A binder for the bleomycin resistance protein of Flavobacteriales has to satisfy two kinds of chemistry at one site. The strands there present mostly aliphatic and aromatic side chains, while the adjoining loops mix further rings with polar groups, which give up water when they are covered. The starting design is a 71-residue minibinder that lays two helices across this surface. All structures and outcomes described here are computed, and none has been measured in an experiment.

Target sequence: METSFHMSLPCVSVSSTQDFYVNKLGAKLGRHTQTWLDINLFGHQLTFIKAAKFEFSKPSYVFESKVLPTFHFGVIVDSIVWKKIYANLQDSGMKLVTESTFLEGKIGQHKSFFVEDPNGYMLEFKSFKKPTETFKH

Starting binder sequence: SASKQFARQMYNMLSFMLAHVQERLARRAERRASGEAGGSPEEEAEEDEADANLAFLLEEAIDSAEQFLNQ

Predicted complex (target, then binder):
């Protein structure tokens, strides 16, 4: 079966990546060494591999009068999990880019926030007002 | 699906990052070929090696996302 998804991403530091994803986000820790780290990010299997150094530009775009990161990845979580992660990140002093409701009053209404991880990746956490609308076609 | 959406997001982000790294490599090589004074040869060699390693990791990740998206 080719149903499971797993991929590797470069990271600047195994320890800082582990701290952010496991301790601040509550993602599940898998196998790890000094040079790589397995993370289950709410169902998405990631391996972070230490690179010597890197950095990249983070362009943005406008949606419903808000400035958002062009490149991001993230997960859909229920409202309780969303609020818990948001509170943990605020309590940790993390900078959150936005926390507004999108498509208010419309089908597919949801709320999102964006946070930058220690590698410069932008993560989005999204929660829908009506969970049954998450992946309607 | 949620996995397909995640893989698409990863593909787009990683493709942007790879292009950025490749441009940086190319600009550094062009400066050397033009005879412009730059950093020390040792420093530029280290930067080239780091960027090559990063490009390799990004290419592998992009391939993984693409394979998943095409199944």
């Amino acid at each position: 079966m080719e149903t499971s998804f797993h991929m590797s991403l470069p990271c600047v530091s195994v320890s800082s990546t582990q701290d952010f994803y496991v301790n601040k986000l509550g993602a599940k820790l898998g196998r790890h060494t000094q040079t790589w780290l397995d993370i289950n990010l709410f169902g998405h299997q990631l391996t972070f591999i230490k690179a010597a150094k890197f950095e990249f530009s983070k362009p943005s775009y406008v949606f419903e009068s808000k400035v958002l990161p062009t490149f991001h990845f993230g997960v859909i979580v229920d409202s309780i999990v969303w609020k818990k992660i948001y509170a943990n990140l605020q309590d940790s002093g993390m900078k959150l880019v936005t926390e507004s409701t999108f498509l208010e009053g419309k089908i597919g209404q949801h709320k999102s926030f964006f946070v930058e991880d220690p590698n410069g990746y932008m993560l989005e956490f999204k929660s829908f007002k009506k969970p049954t609308e998450t992946f309607k076609h | 699906s949620a996995s397909k959406q995640f893989a698409r997001q990863m593909y787009n982000m990683l493709s942007f990052m790879l292009a950025h790294v490749q441009e940086r490599l190319a600009r550094r090589a062009e400066r050397r070929a033009s005879g412009e004074a730059g950093g020390s040869p040792e420093e530029e060699a280290e930067e080239d090696e780091a960027d090559a390693n990063l490009a390799f990791l990004l290419e592998e990740a992009i391939d993984s996302a693409e394979q998943f998206l095409n199944q």

Each variant is made from, and compared with, the working design, the best obtained up to that point. Residues belong to the binder unless attributed to the target.

## Variant 1: p.Ser1Trp

Ser1, at the amino terminus, has no stable contact with the target. With tryptophan in its place, predicted affinity decreases sharply. The indole only grazes target Phe135, and although Ala65 gains contact with target Met7, Met10 loses target Leu46. These small changes do not explain so large a loss.

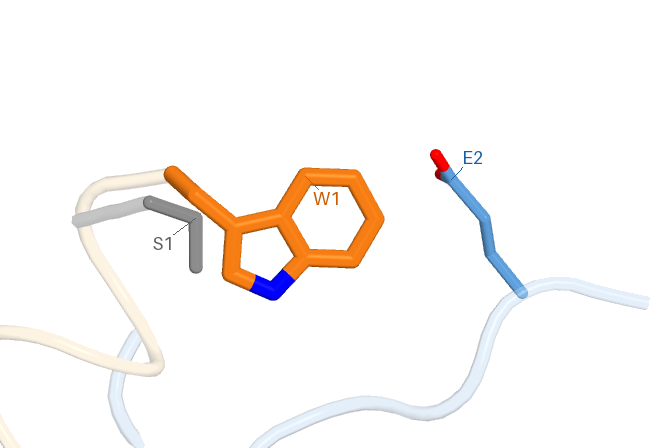
The p.Ser1Trp substitution with target Glu2, showing the old side chain in gray, the new one in orange and the target in blue. Only one of the repeated predictions is pictured each time, with dashes for its possible hydrogen bonds; only those that persist from model to model count as bonds in the text.

## Variant 2: p.Phe6Ala and p.Glu47Val

Phe6, in the first helix, sits among target Phe5, His44, Leu46, Phe73 and Gly74, whereas Glu47, in the second, just brushes target Lys53. The variant is predicted to bind far more weakly. It cannot be placed reliably on the target. Removal of the well-enclosed ring is the likelier cause, although the substitutions are not separated.

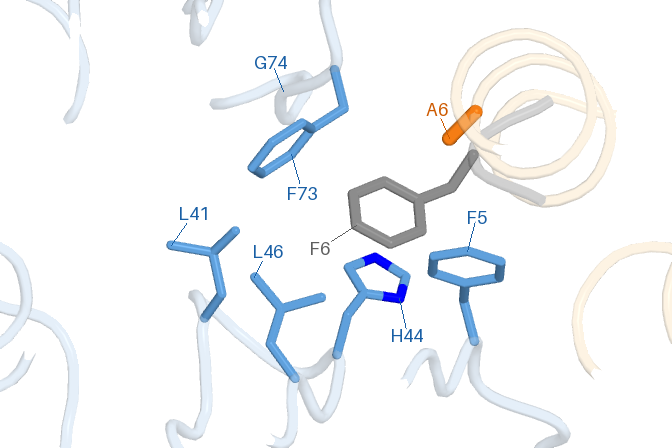
The p.Phe6Ala substitution with target Phe5, His44, Leu46 and Phe73.

## Variant 3: p.Asn12Ser and p.Met13Phe

In the first helix, Asn12 rests against target Phe71, and Met13 against target Phe71, Phe73 and Tyr121. Replacing both is expected to hurt considerably. Phe13 keeps the methionine's partners and adds target Phe56 and His72, but Ser12 scarcely reaches target Phe71, and Met10 loses target Leu46. The rigid ring may fit less well than a flexible chain, or the serine may be too short.

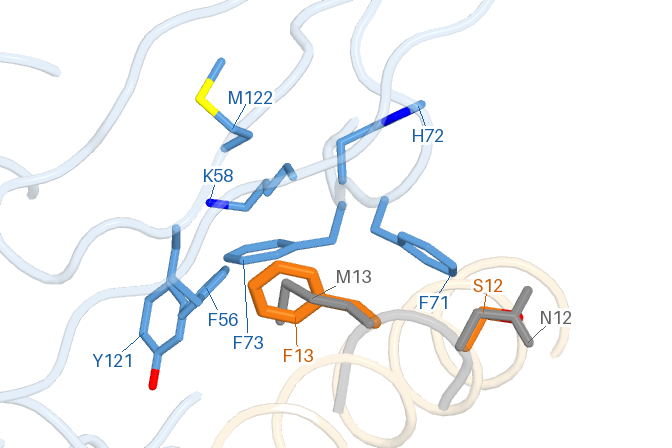
The p.Asn12Ser and p.Met13Phe substitutions with target Phe56, Phe71, His72, Phe73 and Tyr121.

## Variant 4: p.Arg24Tyr and p.Ala65Val

Arg24, in the first helix, hydrogen-bonds to the backbone of target Glu55, and Ala65, in the second, lightly touches target Phe5 and Met7. Predicted affinity decreases steeply for this pair. Val65 meets those nonpolar residues more fully, while Tyr24 loses the bond and only skims target Pro59. The missing bond is a plausible cause, but valine's poor helix propensity could also contribute.

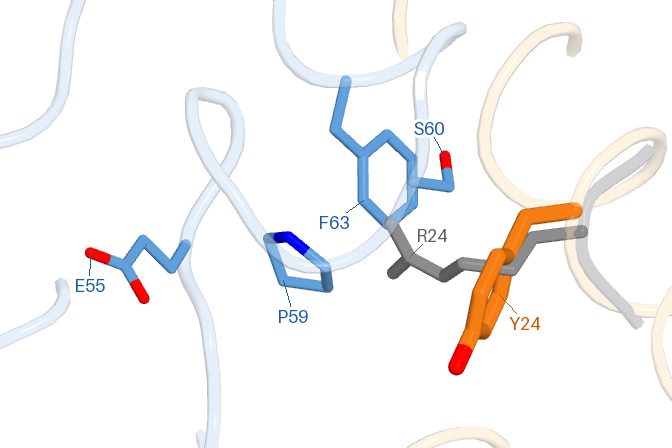
The p.Arg24Tyr substitution with target Glu55 and Pro59.

## Variant 5: p.Ala2His and p.Ala65Pro

Both alanines make marginal contacts, Ala2 in the first helix with target His44, and Ala65 with target Phe5 and Met7. Much weaker binding is predicted when they are replaced, and no dependable bound arrangement emerges. Proline lacks the amide hydrogen that a helix needs and may distort the second helix, though an effect of the histidine cannot be excluded.

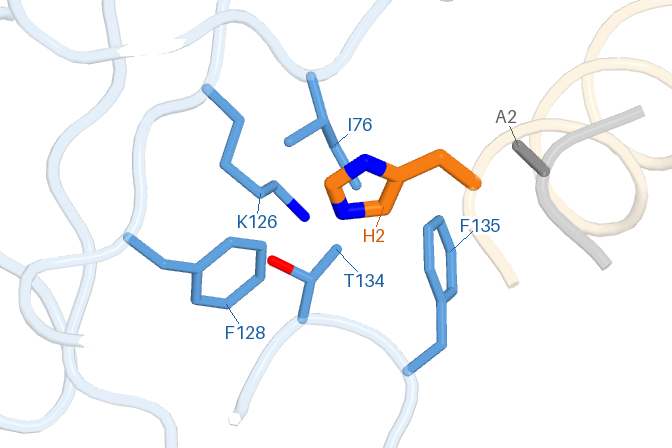
The p.Ala2His substitution, with the variant laid onto the earlier design's pose, beside target Ile76, Phe128 and Phe135.

## Variant 6: p.Ala50Leu

Ala50, in the second helix, lies just within reach of target Ala52. Enlarging it to leucine is expected to hurt. Leu50 does settle against target Ala52, and Val21 gains contact with target Phe56, so the contacts offer no clear reason for the decline.

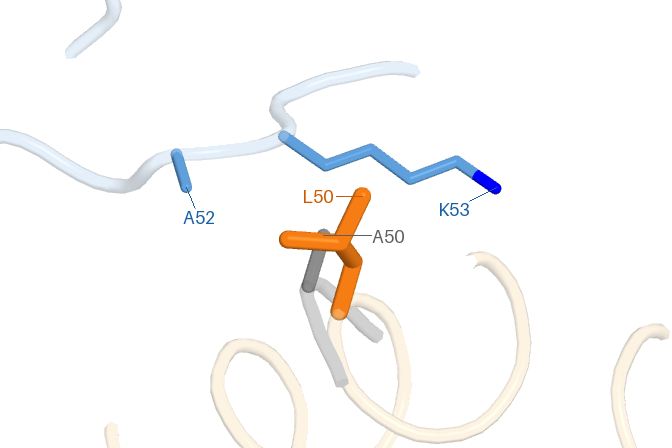
The p.Ala50Leu substitution with target Ala52 and Lys53.

## Variant 7: p.Phe16His

Phe16, in the first helix, lies against the target's loop residues Ser57, Pro59 and Phe71. With histidine here, predicted affinity increases, and the variant becomes the working design. His16 retains target Pro59 and Phe71 and hydrogen-bonds to both the side chain and backbone of target Ser57, although Phe6 loses target Phe5. An imidazole probably suits this mixed surface because it preserves a flat ring while offering polar atoms to the serine.

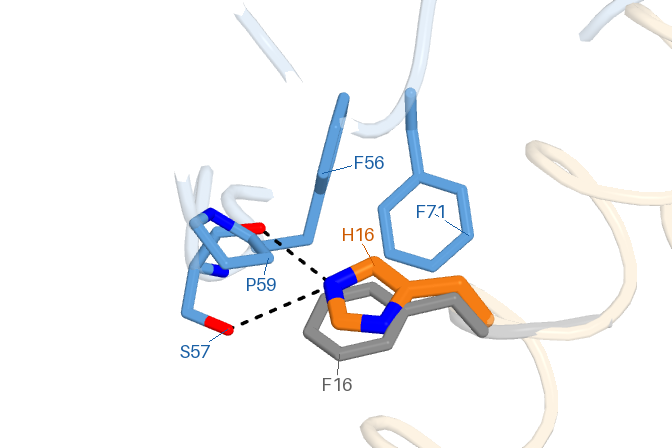
The p.Phe16His substitution with target Ser57, Pro59 and Phe71.

## Variant 8: p.Leu54Glu and p.Gln71Met

Leu54, in the second helix, covers target Pro10 and Phe54, while the terminal Gln71 has no steady partner. Together these substitutions are expected to hurt greatly. The binder shifts, leaving Glu54 in faint contact with target Glu55. Met71 reaches target Phe5, but His16 loses its bonds to target Ser57 and Asn12 leaves target Phe71. A carboxylate is poorly suited to a nonpolar patch and may drive the displacement, though it is not tested alone.

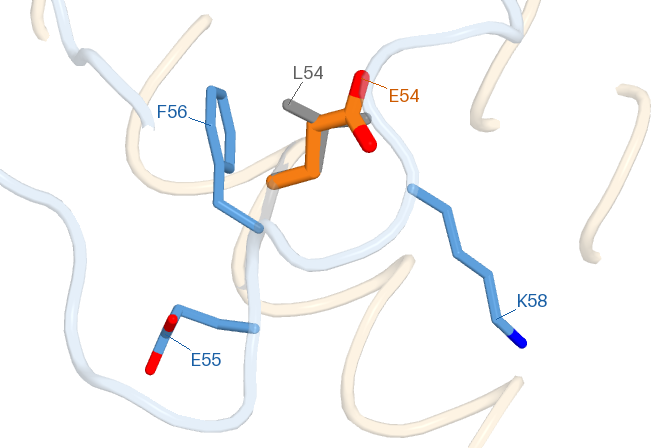
The p.Leu54Glu substitution, with the old binder laid onto the new pose, beside target Glu55, Phe56 and Lys58.

## Variant 9: p.Met10Ala

Met10 extends from the first helix to the target's strand residues Met7, Leu9 and Phe73. The alanine variant is predicted to bind more weakly. Ala10 keeps only target Met7, which Phe6 now also touches. A methyl group is probably too short to cover this hydrophobic surface.

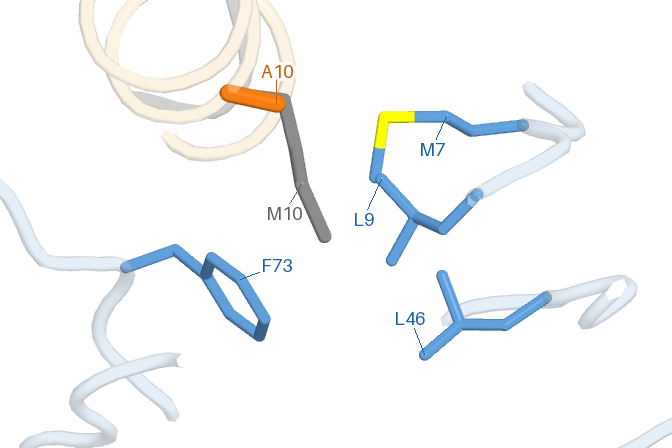
The p.Met10Ala substitution with target Met7, Leu9, Leu46 and Phe73.

## Variant 10: p.Met17Gln and p.Asn53Tyr

Met17, in the first helix, contacts target Phe54, Phe56 and Tyr121, and Asn53, in the second, has no consistent contact. Predicted affinity increases, and both substitutions join His16 in the working design. Of those rings, Gln17 keeps only target Phe56, but it hydrogen-bonds to the backbone of target Ser57, which His16 ceases to do. Tyr53 rests on target Ala51, Arg24 bonds to the backbone of target Glu55, and Leu57 meets target Pro10. The gain may come from the amide, the new ring or both.

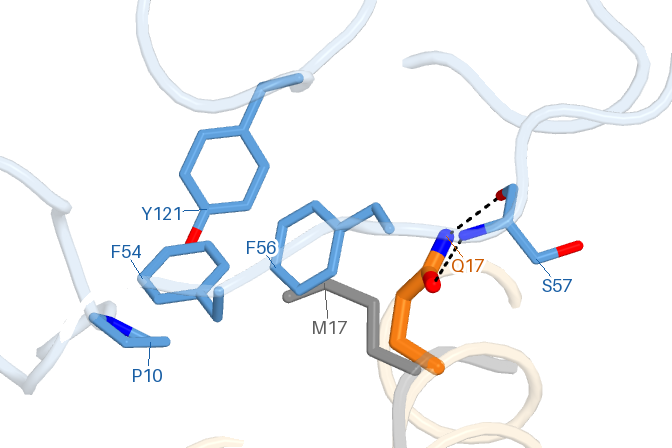
The p.Met17Gln substitution with target Phe54, Phe56, Ser57 and Tyr121.

## Variant 11: p.Phe6Lys

In the working design, Phe6 nestles against target His44, Leu46 and Phe73. Lysine brings a large decrease in predicted affinity, and the binder's placement becomes uncertain. The likely reason is the cost of burying a charge in a largely nonpolar pocket.

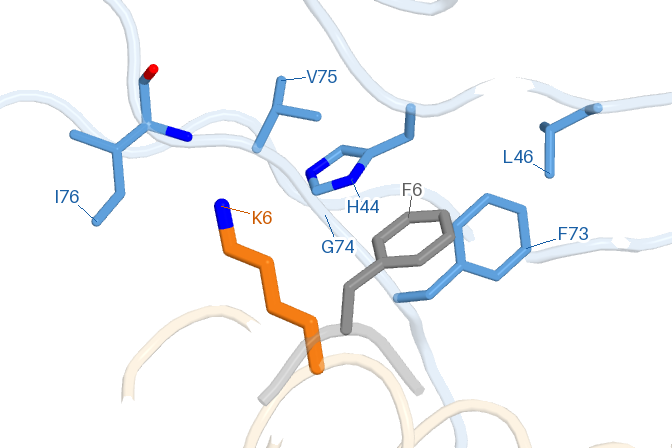
The p.Phe6Lys substitution, with the variant laid onto the earlier design's pose, among target His44, Leu46 and Phe73.

## Variant 12: p.Gln17Tyr

Gln17 touches target Phe56 and bonds to the backbone of target Ser57. Tyrosine at this position is expected to hurt. It contacts target Phe56 and Tyr121 and bonds instead to the backbone of target Gly120. His16 regains its backbone bond to target Ser57 but loses its side-chain bond and packing there. The bulky ring appears to disturb the polar arrangement around that serine.

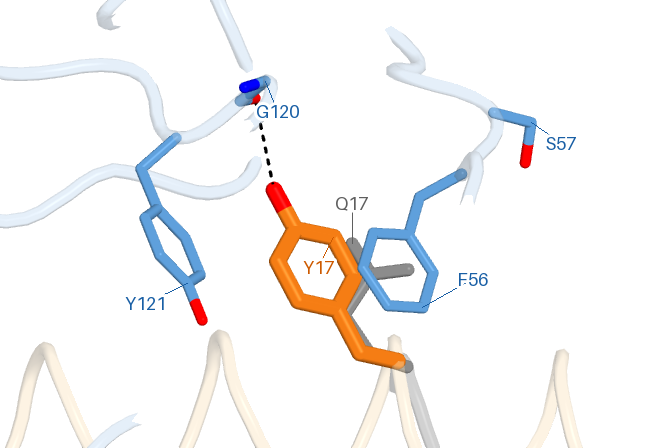
The p.Gln17Tyr substitution with target Phe56, Ser57, Gly120 and Tyr121.

## Variant 13: p.Leu57Val

Leu57, in the second helix, spans target Pro10 and Ile49. Shortening it to valine decreases predicted affinity. Val57 holds target Pro10 but no longer reaches target Ile49, and a new contact between Ala2 and target Phe135 does not compensate. Leucine's extra length probably matters, as may its greater preference for helices.

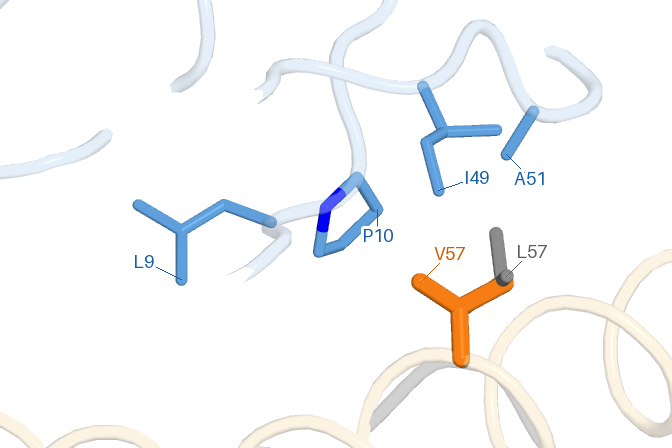
The p.Leu57Val substitution with target Pro10 and Ile49.

## Variant 14: p.Gln17Tyr and p.Ser64Leu

Gln17 engages target Phe56 and Ser57, while Ser64, in the second helix, only brushes target His6. This combination is predicted to bind more weakly. Leu64 makes glancing contacts with target His6, Met7 and Ser8. Tyr17 again meets target Phe56 and Tyr121, while target Ser57 loses the bond from position 17 and contacts with His16 and His20. The resemblance to variant 12 implicates the tyrosine, with no evident rescue by the leucine.

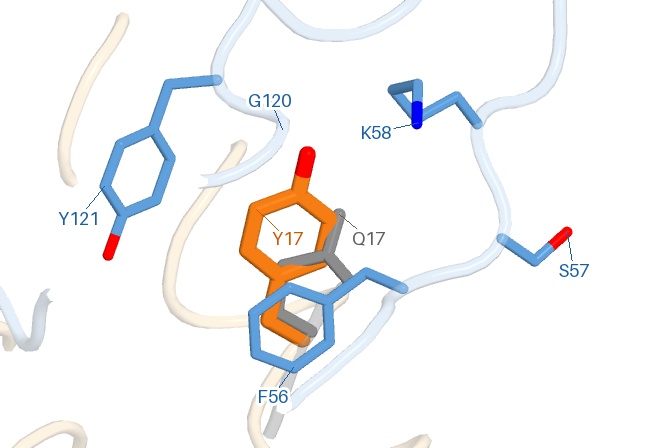
The p.Gln17Tyr substitution with target Phe56, Ser57, Lys58 and Tyr121.

## Variant 15: p.Gln9Tyr

Gln9, in the first helix, lies along target Phe73 and hydrogen-bonds to the backbone of target Gly74. Predicted affinity decreases markedly with tyrosine. The binder moves, and Tyr9 contacts target Phe71 instead. Met13 trades target Phe73 for target Phe56, Arg24 loses its bond to target Glu55, and Leu57 leaves target Pro10. The slim amide's bond to the strand may help to keep the whole binder in register.

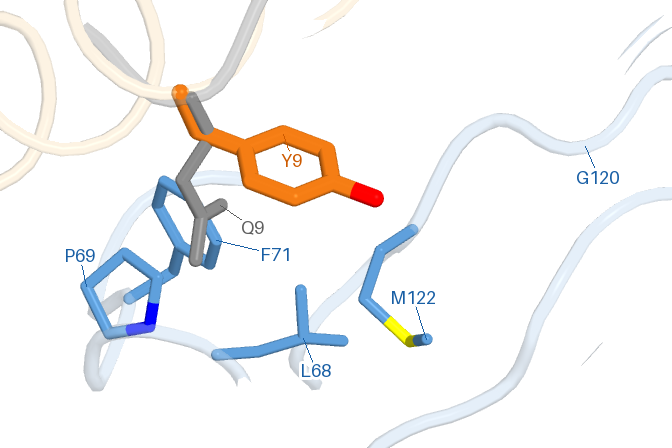
The p.Gln9Tyr substitution, with the old binder laid onto the new pose, beside target Leu68, Pro69 and Phe71.

## Variant 16: p.Phe6Met

Phe6 occupies the pocket lined by target His44, Leu46 and Phe73. Methionine leaves predicted affinity essentially unchanged, and the working design keeps phenylalanine. Met6 contacts target Phe5, His44, Phe73 and Val75, while Met10 exchanges target Leu9 for target Phe5. A flexible nonpolar chain of similar size seems able to stand in for the ring.

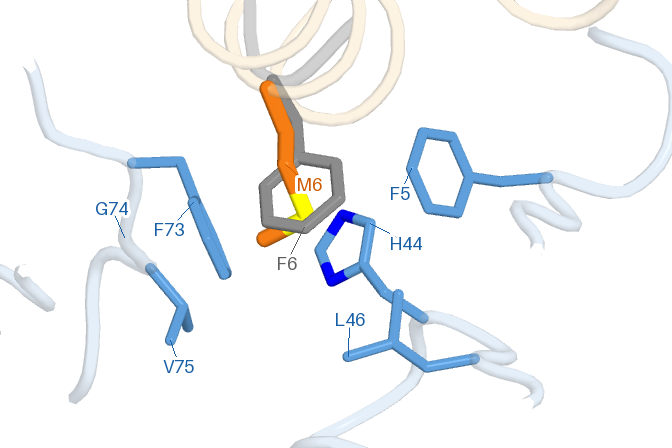
The p.Phe6Met substitution with target Phe5, His44, Phe73 and Val75.

## Variant 17: p.Phe6Trp and p.Met10Phe

Phe6 and Met10, a helical turn apart, together cover target Met7, Leu9, His44, Leu46 and Phe73. Enlarging both is expected to hurt severely. Each new ring touches more of the target, and Trp6 bonds to the backbone of target Gly74, yet Asn12 loses target Phe71 and Met13 loses target Phe73. The added bulk may prop the next turn away from the surface, although neither substitution can be blamed alone.

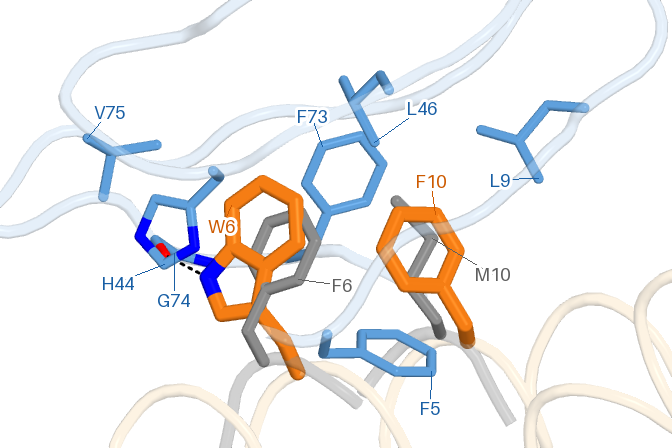
The p.Phe6Trp and p.Met10Phe substitutions with target Phe5, Leu9, Leu46, Phe73 and Gly74.

## The resulting design and the demands of the site

The best design overall is variant 10, which carries p.Phe16His, p.Met17Gln and p.Asn53Tyr and is predicted to bind far more tightly than the starting design.

Final binder sequence: SASKQFARQMYNMLSHQLAHVQERLARRAERRASGEAGGSPEEEAEEDEADAYLAFLLEEAIDSAEQFLNQ

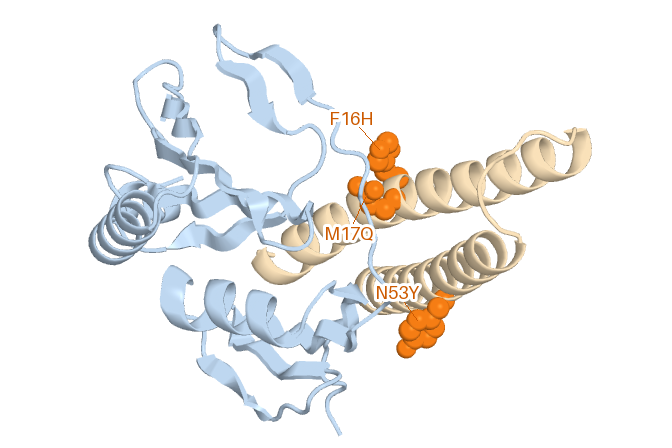
The final complex, with the target in pale blue, the binder in pale orange and the side chains that differ from the start as orange spheres.

The predictions favor a nonpolar core of matched size over the target's strands. This means phenylalanine or methionine at binder position 6, a long hydrophobic chain such as methionine at 10, and leucine at 57 to reach target Ile49. Met13 and Leu54 also belong to this core, though they are changed only alongside other residues.

Around the core, the predictions favor well-placed hydrogen bonds: Gln9 to the backbone of target Gly74, and His16 and Gln17 to target Ser57. Support for Arg24 at target Glu55, and for Tyr53 over target Ala51, comes only from paired substitutions. The changes to avoid are charge or truncation in the core, tyrosine at 9 or 17, simultaneous enlargement of 6 and 10, and probably proline within a helix. Extra contact alone is a poor guide, since several variants with larger side chains touch more of the target and are still predicted to bind more weakly.